Student: Which surface of the target, a glyoxalase from Bacillales, does this nanobody cover?

Tutor: A patch of strands and loops beside a helix, mixing charged and aromatic side chains. Every structure and binding change here is computed, with no laboratory measurement behind it.

Student: The target is MTEYLESIHHVQLAAPVGGEEKARRFYKDILGFTEVEKPAQMRANGGCWFEQGSISLHIGIETPFVPAERAHPALYTSHLEDLAERLQQYQIDVEFDTRYEGYKRFYVYDPFRNRIEILQRES
The starting nanobody is QVQLQESGGGLVQAGGSLRLSCVASGRISDDYTMVWFRQAPGKERKFVAAIQDERTMYAESVKGRFTISRDNAKNTVHLQMNSLKPEDTAVYYCHSYDHLLRVSYWGKGTQVTVSS

In silico complex, binder last:
């Protein structure tokens, strides 16, 4: 069978109108992403683009905005416990989950209630 | 509404053991994760251990010394703490996340003090 797909290019999440600064506080200032410039033809739509390592994450403006109940990205880390502690320093709750054998993981919610899964392989 | 009540804390000498319990009361679904966190004075809360569906997870600093378990007949979770060290001194909090209702609850904490 032909492998038509190769990799994830980016993940798109959404935020309500005016959510850009909250997105920067969460993804850039807390999670350590770098904000990158959007193409000129897309800037009028608002939102922010972020990168960290091989991760490309886009926050688009959506009206009306309602966070998905189940849909979410999952991001690897080798610093799960340190990141959980950092999130709590910023008064952001983390919701640990043990159901995925071979991994340590927790869920965290961005300012718009988008669910983000953070996981690390158990050694 | 769920209430969590921790018990079993106290003063113990280094190398000793304590057993913490957390009892959940109220309307609880069958799909929840129970977590122990701890907070030393002037420090942030840190993850200690979690249990869900008989699967467990431990912080590296307690692995091999602490054991989390659940009483299948009751809404009770235990944390067996062996080989205690002064750095284990903290308030230990029970936390519950109900995956069906998507709500979380916190206990009020129980003090564990390990003297050298």
């Amino acid at each position: 069978m032909t492998e038509y797909l190769e990799s994830i290019h980016h993940v798109q999440l959404a935020a309500p109108v005016g959510g850009e600064e909250k997105a920067r506080r969460f993804y850039k200032d807390i999670l350590g992403f770098t904000e990158v410039e959007k193409p000129a033809q897309m800037r009028a739509n608002g939102g922010c683009w972020f990168e960290q390592g091989s991760i490309s994450l886009h926050i688009g403006i959506e009206t009306p905005f309602v966070p998905a109940e189940r849909a979410h990205p999952a991001l690897y880390t080798s610093h799960l416990e340190d990141l959980a502690e950092r999130l709590q320093q910023y008064q952001i709750d983390v919701e640990f989950d043990t159901r995925y054998e071979g991994y340590k993981r927790f869920y965290v919610y961005d300012p718009f209630r988008n669910r983000i899964e953070i996981l690390q392989r158990e050694s | 509404q769920v209430q969590l009540q921790e018990s079993g804390g106290g003063l113990v000498q280094a190398g000793g053991s304590l057993r913490l319990s957390c009892v959940a009361s109220g309307r609880i679904s069958d799909d929840y994760t129970m977590v122990w966190f701890r907070q030393a004075p002037g420090k942030e809360r840190k993850f200690v251990a979690a249990i869900q569906d008989e699967r467990t997870m431990y912080a590296e600093s307690v692995k091999g010394r602490f054991t989390i378990s659940r009483d299948n007949a009751k809404n009770t979770v235990h944390l067996q703490m062996n080989s205690l060290k002064p750095e284990d001194t903290a308030v230990y909090y029970c936390h519950s996340y109900d995956h069906l209702l998507r709500v979380s609850y916190w206990g009020k904490g129980t003090q564990v003090t390990v003297s050298s």
I number each chain sequentially, without an antibody scheme.

First comes Q52W+M57Y+H95N. Binder Gln52 hydrogen-bonds to target Thr98, Met57 rests on the target's Phe96, Thr98 and Lys104, and His95 bonds to its Glu95. Does predicted binding improve?

Tutor: No, it declines sharply, and no reliable pose emerges. The larger rings may crowd the interface, but no single mutation can be blamed.

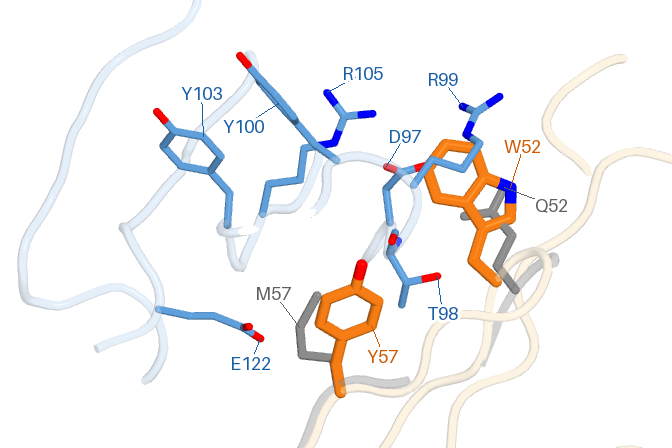
M57Y and Q52W overlaid on the earlier pose near target Thr98 and Arg99, with old side chains gray, new ones orange and target residues blue. Each close-up shows one of several predicted models, with close polar atoms joined by dashes; the text goes by what most predictions agree on, which may be fewer bonds.

Student: Binder Thr33, in CDR1, grazes target Phe96. Should I expect T33S to change binding?

Tutor: Yes, for the better, so this mutant becomes the incumbent, our best so far. Ser33 hydrogen-bonds to target Phe96's backbone, and binder Val35 meets that residue too. Dropping a methyl probably lets the hydroxyl approach more easily.

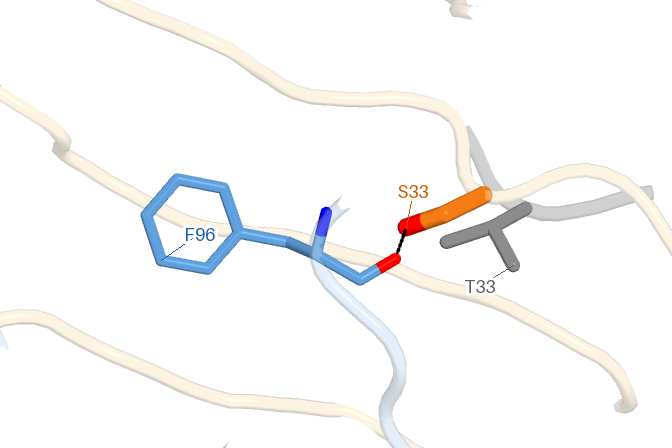
T33S beside target Phe96.

Student: Binder Ala50 and Thr56 skim target Thr98, while Arg102 lies against target Arg113. Is A50Y+T56L+R102W a predicted upgrade?

Tutor: No, a major downgrade, with no trustworthy placement. All three side chains grow, perhaps beyond the available room.

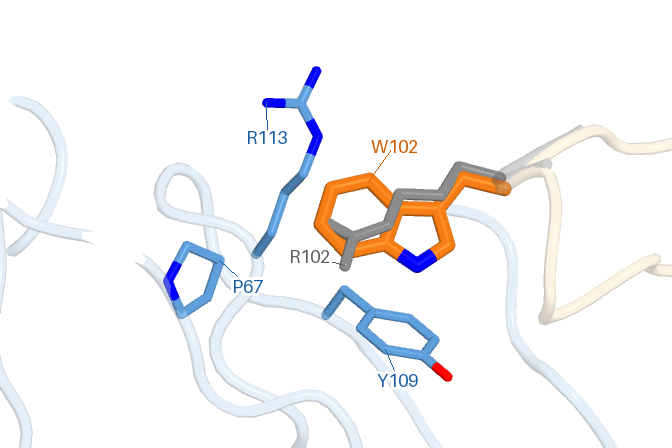
R102W laid onto the earlier pose near target Tyr109 and Arg113.

Student: Binder Ser104, in CDR3, hydrogen-bonds to target Asp93. Does S104R raise predicted affinity?

Tutor: No, it is about unchanged, and the incumbent stays. Arginine forms salt bridges with target Asp93 and Glu95, but packing lost elsewhere may cancel the benefit.

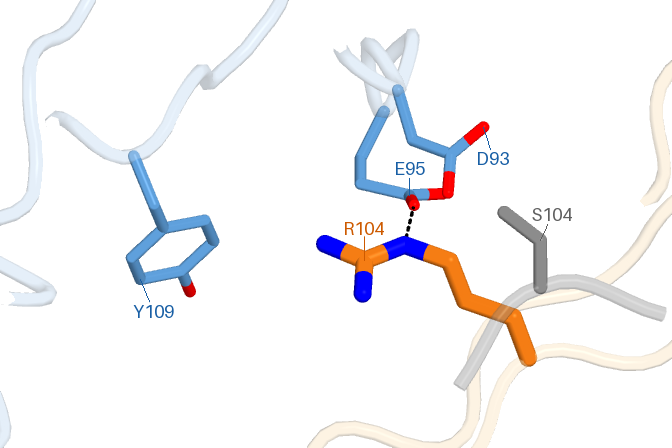
S104R near target Asp93 and Glu95.

Student: Binder Gln52 lies along target Asp97 to Arg99, His99 bonds to target Glu95, and Ser104 to target Asp93. True or false: Q52T+H99F+S104R is predicted to outperform the incumbent.

Tutor: True, and all three carry forward. Thr52 bonds to target Thr98, Arg104 bridges both acids, and Phe99 spreads over the target's Glu95, Asp97, Arg99 and Tyr107. The ring plausibly buries more surface, but the gain belongs to the combination.

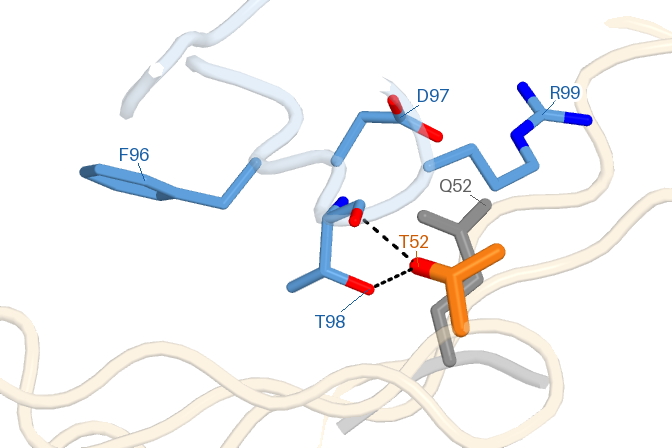
Q52T beside target Asp97, Thr98 and Arg99.

Student: Binder Thr56 brushes target Thr98, Phe99 covers that patch around target Tyr107, and Arg102 bonds to the backbone of target Ala68 and Arg113. Is T56P+F99G+R102Y modelled to bind more tightly?

Tutor: No, far less tightly, with no dependable pose. Glycine removes the ring and loosens CDR3, which may contribute.

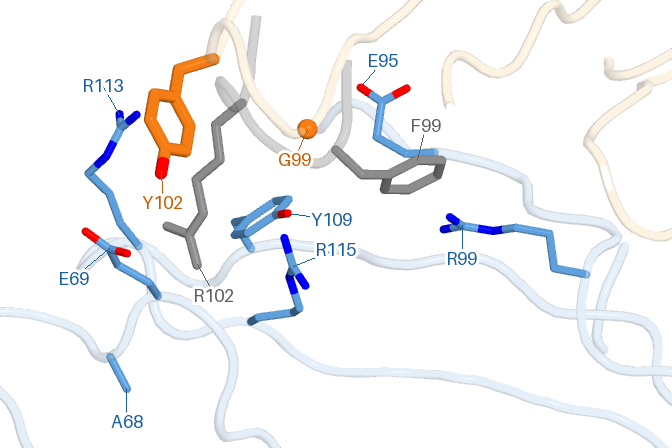
R102Y and F99G overlaid on the earlier pose near target Glu95, Tyr109 and Arg113.

Student: T56V+F99M+R104G alters the binder's light touch on target Thr98, its ring on target Tyr107 and its bridges to target Asp93 and Glu95. Does predicted binding improve?

Tutor: No, it falls steeply, and the placement is uncertain. Glycine cannot form salt bridges, and flexible methionine may be a poor substitute for a flat ring.

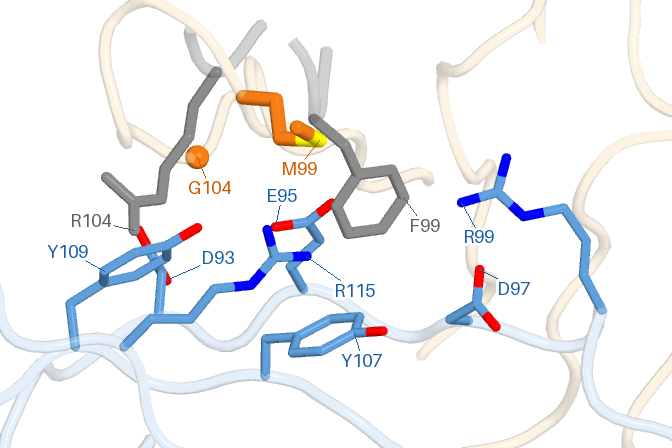
F99M and R104G near target Asp93, Glu95 and Tyr107.

Student: Binder Ser33 now only grazes target Phe96, Ala59 grazes target Glu81, and Phe99 lies across target Glu95 to Tyr107. Should I expect S33T+A59F+F99I to leave binding intact?

Tutor: No, expect it to be much worse. Phe59 reaches target Glu81, but Ile99 keeps target Tyr107 while losing Glu95, Asp97 and Arg99. Binder Asp31's salt bridge to target Arg99 also goes. Hydrophobicity alone may be insufficient at position 99.

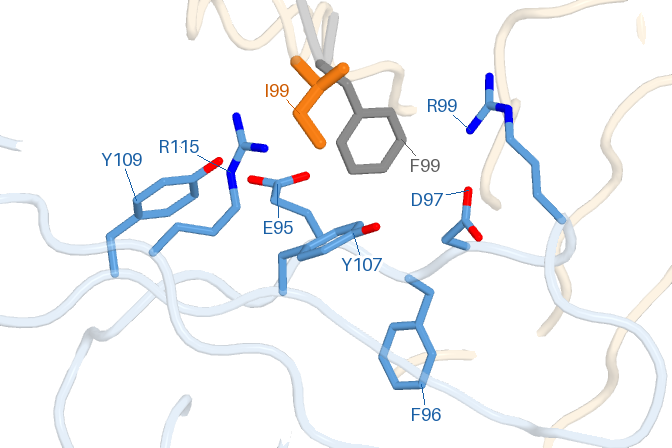
F99I near target Asp97, Tyr107 and Arg115.

Student: Binder Ser33 sits by target Phe96, Tyr97 packs against target Glu95 and bonds to target Tyr109, and Phe99 meets target Tyr107. Is S33D+Y97L+F99N an upgrade in the predictions?

Tutor: No, a severe downgrade, without a credible pose. Losing two rings and adding an acid near an acidic stretch could both hurt.

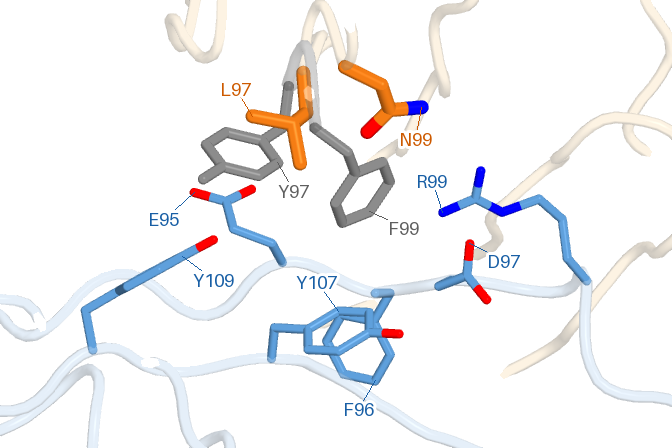
F99N and Y97L laid onto the earlier pose near target Glu95, Tyr107 and Tyr109.

Student: S33T+T52Q+R104S restores starting residues where the binder grazes target Phe96, bonds to Thr98, and bridges Asp93 and Glu95. Does predicted affinity rise?

Tutor: No, it drops greatly. All three still form hydrogen bonds, but the salt bridges from binder Arg104 and Asp31 vanish. Phe99 remains, so it apparently cannot sustain the gains alone.

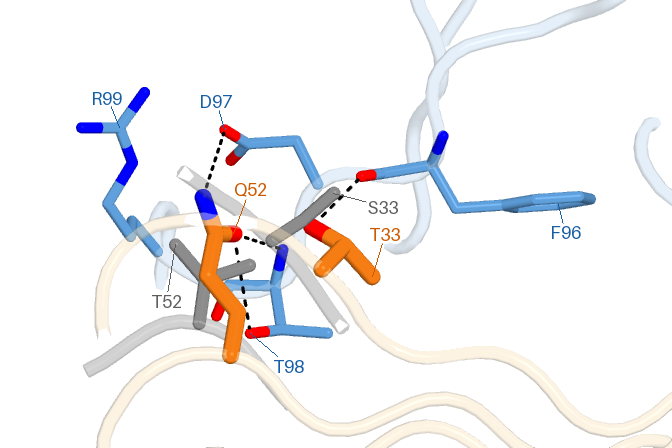
T52Q and S33T beside target Phe96 and Thr98.

Student: Binder Thr52 bonds to target Thr98, Arg55 pairs with target Glu101, and Tyr97 bonds to target Tyr109. True or false: T52S+R55I+Y97F should outperform the incumbent.

Tutor: False, it is predicted to underperform. Much of the packing survives, but those side-chain hydrogen bonds and the salt bridge disappear, suggesting that polar groups matter here.

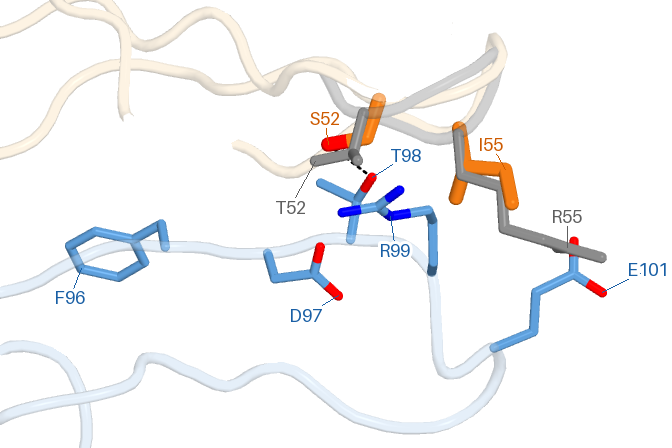
R55I and T52S near target Thr98 and Glu101.

Student: Binder Glu54, in CDR2, has no lasting target contact. Is E54G expected to bind more tightly?

Tutor: No, about as tightly, so it is not kept. Glycine makes no steady contact either, which probably explains the tie.

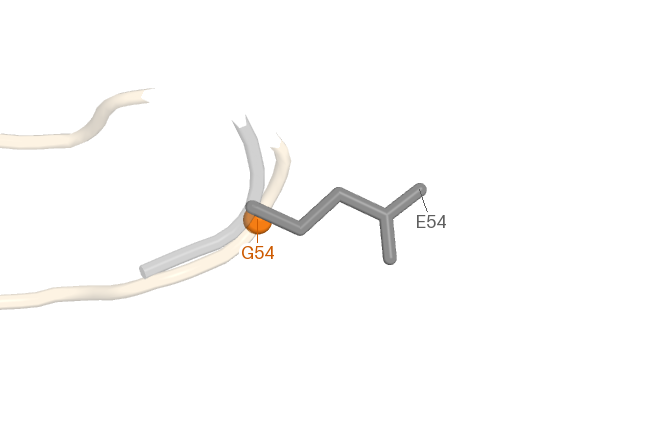
E54G, with no target residue close enough to draw.

Student: Binder Asp53 brushes target Arg99, His95 bonds to target Glu95, and Tyr97 meets target Glu95 and Tyr109. Does D53T+H95L+Y97L improve predicted binding?

Tutor: No, it declines heavily, leaving no convincing pose. Leucine side chains cannot hydrogen-bond, which may leave the target's polar groups unpartnered.

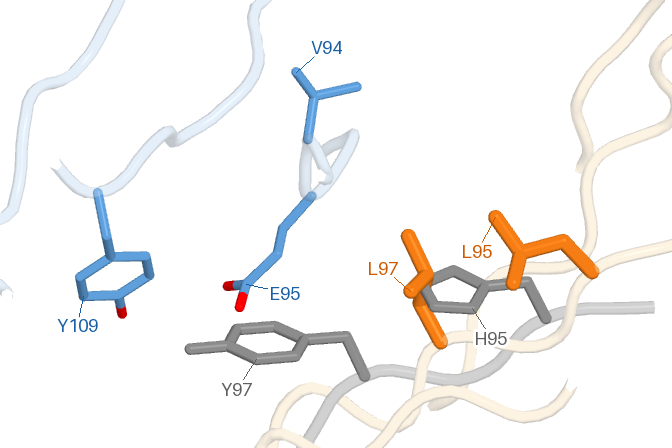
Y97L and H95L near target Glu95 and Tyr109.

Student: Binder Thr52 bonds to target Thr98, Arg102 rests on target Tyr109, and Arg104 bridges target Asp93 and Glu95. Should I expect T52S+R102V+R104K to change binding?

Tutor: Yes, greatly for the worse, with the pose in doubt. Valine lacks arginine's reach and lysine its forked tip, though their effects cannot be separated.

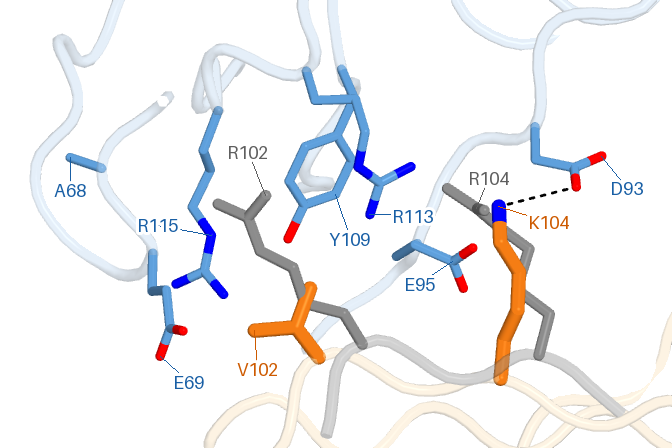
R102V and R104K near target Asp93, Glu95 and Tyr109.

Student: Binder Met57, in CDR2, lies against target Phe96 and Lys104. Is M57L a predicted upgrade?

Tutor: More of a sidegrade, so the incumbent stands. Leucine touches the same residues, presumably offering a similar nonpolar surface.

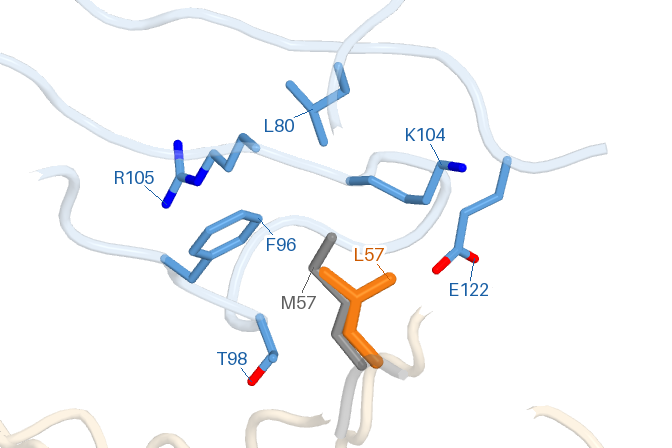
M57L near target Phe96 and Lys104.

Student: Binder Thr56 skims target Thr98, Met57 touches target Phe96 and Lys104, and Leu100 has no stable contact. Does T56P+M57L+L100S gain predicted affinity?

Tutor: Yes, and it becomes the incumbent. Leu57 adds target Thr98, and binder Ser33 regains its bond to target Phe96. Neither Pro56 nor Ser100 steadily touches the target, and M57L alone ties, so direct contacts explain little. Loop shape may be responsible.

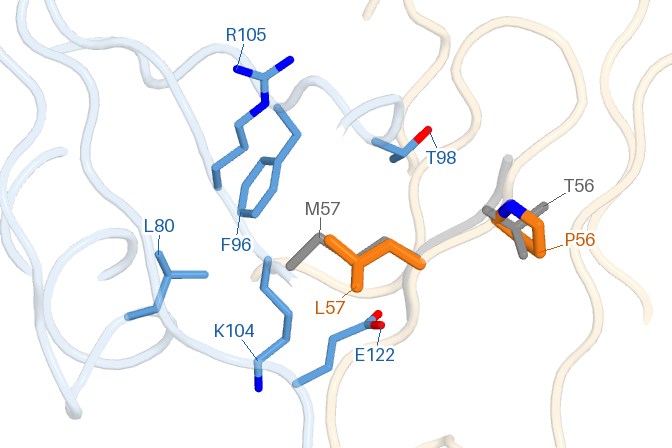
M57L and T56P near target Phe96, Thr98 and Lys104.

Student: Binder Ala59 grazes target Glu81, Arg102 leans on target Tyr109, and Arg104 pairs with target Asp93 and Glu95. True or false: A59L+R102A+R104K is predicted to beat the incumbent.

Tutor: False, it falls far short. Leu59 meets target Glu81, but Ala102 loses contact, Lys104 bridges only target Asp93, and framework Phe37 leaves target Phe96. Together these losses probably loosen the interface.

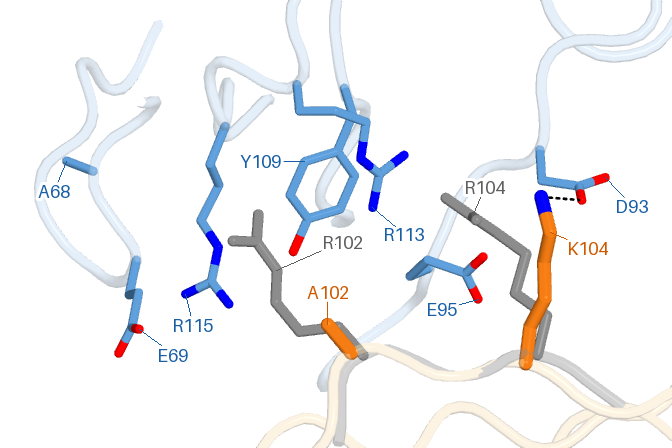
R104K and R102A near target Asp93, Glu95 and Tyr109.

Student: Which design is best overall?

Tutor: The one carrying T33S+Q52T+T56P+M57L+H99F+L100S+S104R, with a confident modelled interface and far better predicted binding than the start.

Its sequence is QVQLQESGGGLVQAGGSLRLSCVASGRISDDYSMVWFRQAPGKERKFVAAITDERPLYAESVKGRFTISRDNAKNTVHLQMNSLKPEDTAVYYCHSYDFSLRVRYWGKGTQVTVSS

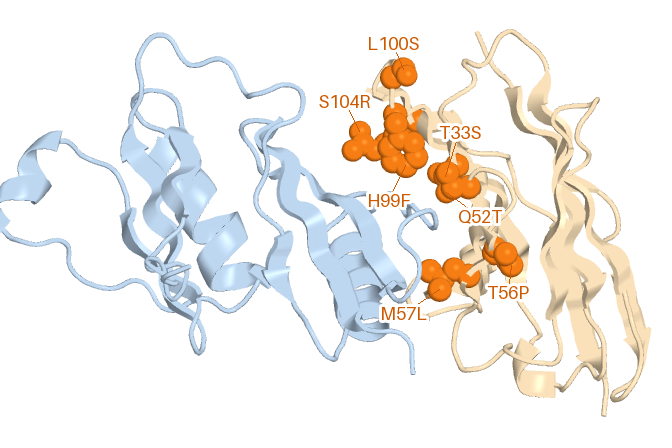
The final complex, with the target pale blue, the binder pale orange and side chains differing from the start as orange spheres.

Student: What does this target want from a binder?

Tutor: The predictions favor nonpolar cover for target Phe96, from binder Val35, Phe37, Phe47 and leucine or methionine at 57. Beside it, they favor small hydroxyl side chains: binder Ser33 for target Phe96's backbone and Thr52 for target Thr98.

In CDR3, they favor Phe99 against target Tyr107, Tyr97 and Arg102 against target Tyr109, and His95 and Arg104 facing the target's Glu95, with Arg104 also reaching Asp93. Extra salt bridges alone do not guarantee a gain.

They disfavor combinations that strip those rings or polar groups, replace either CDR3 arginine, or add bulk at binder positions 50, 52 or 59. Those warnings come from grouped mutations, so each position's share remains uncertain.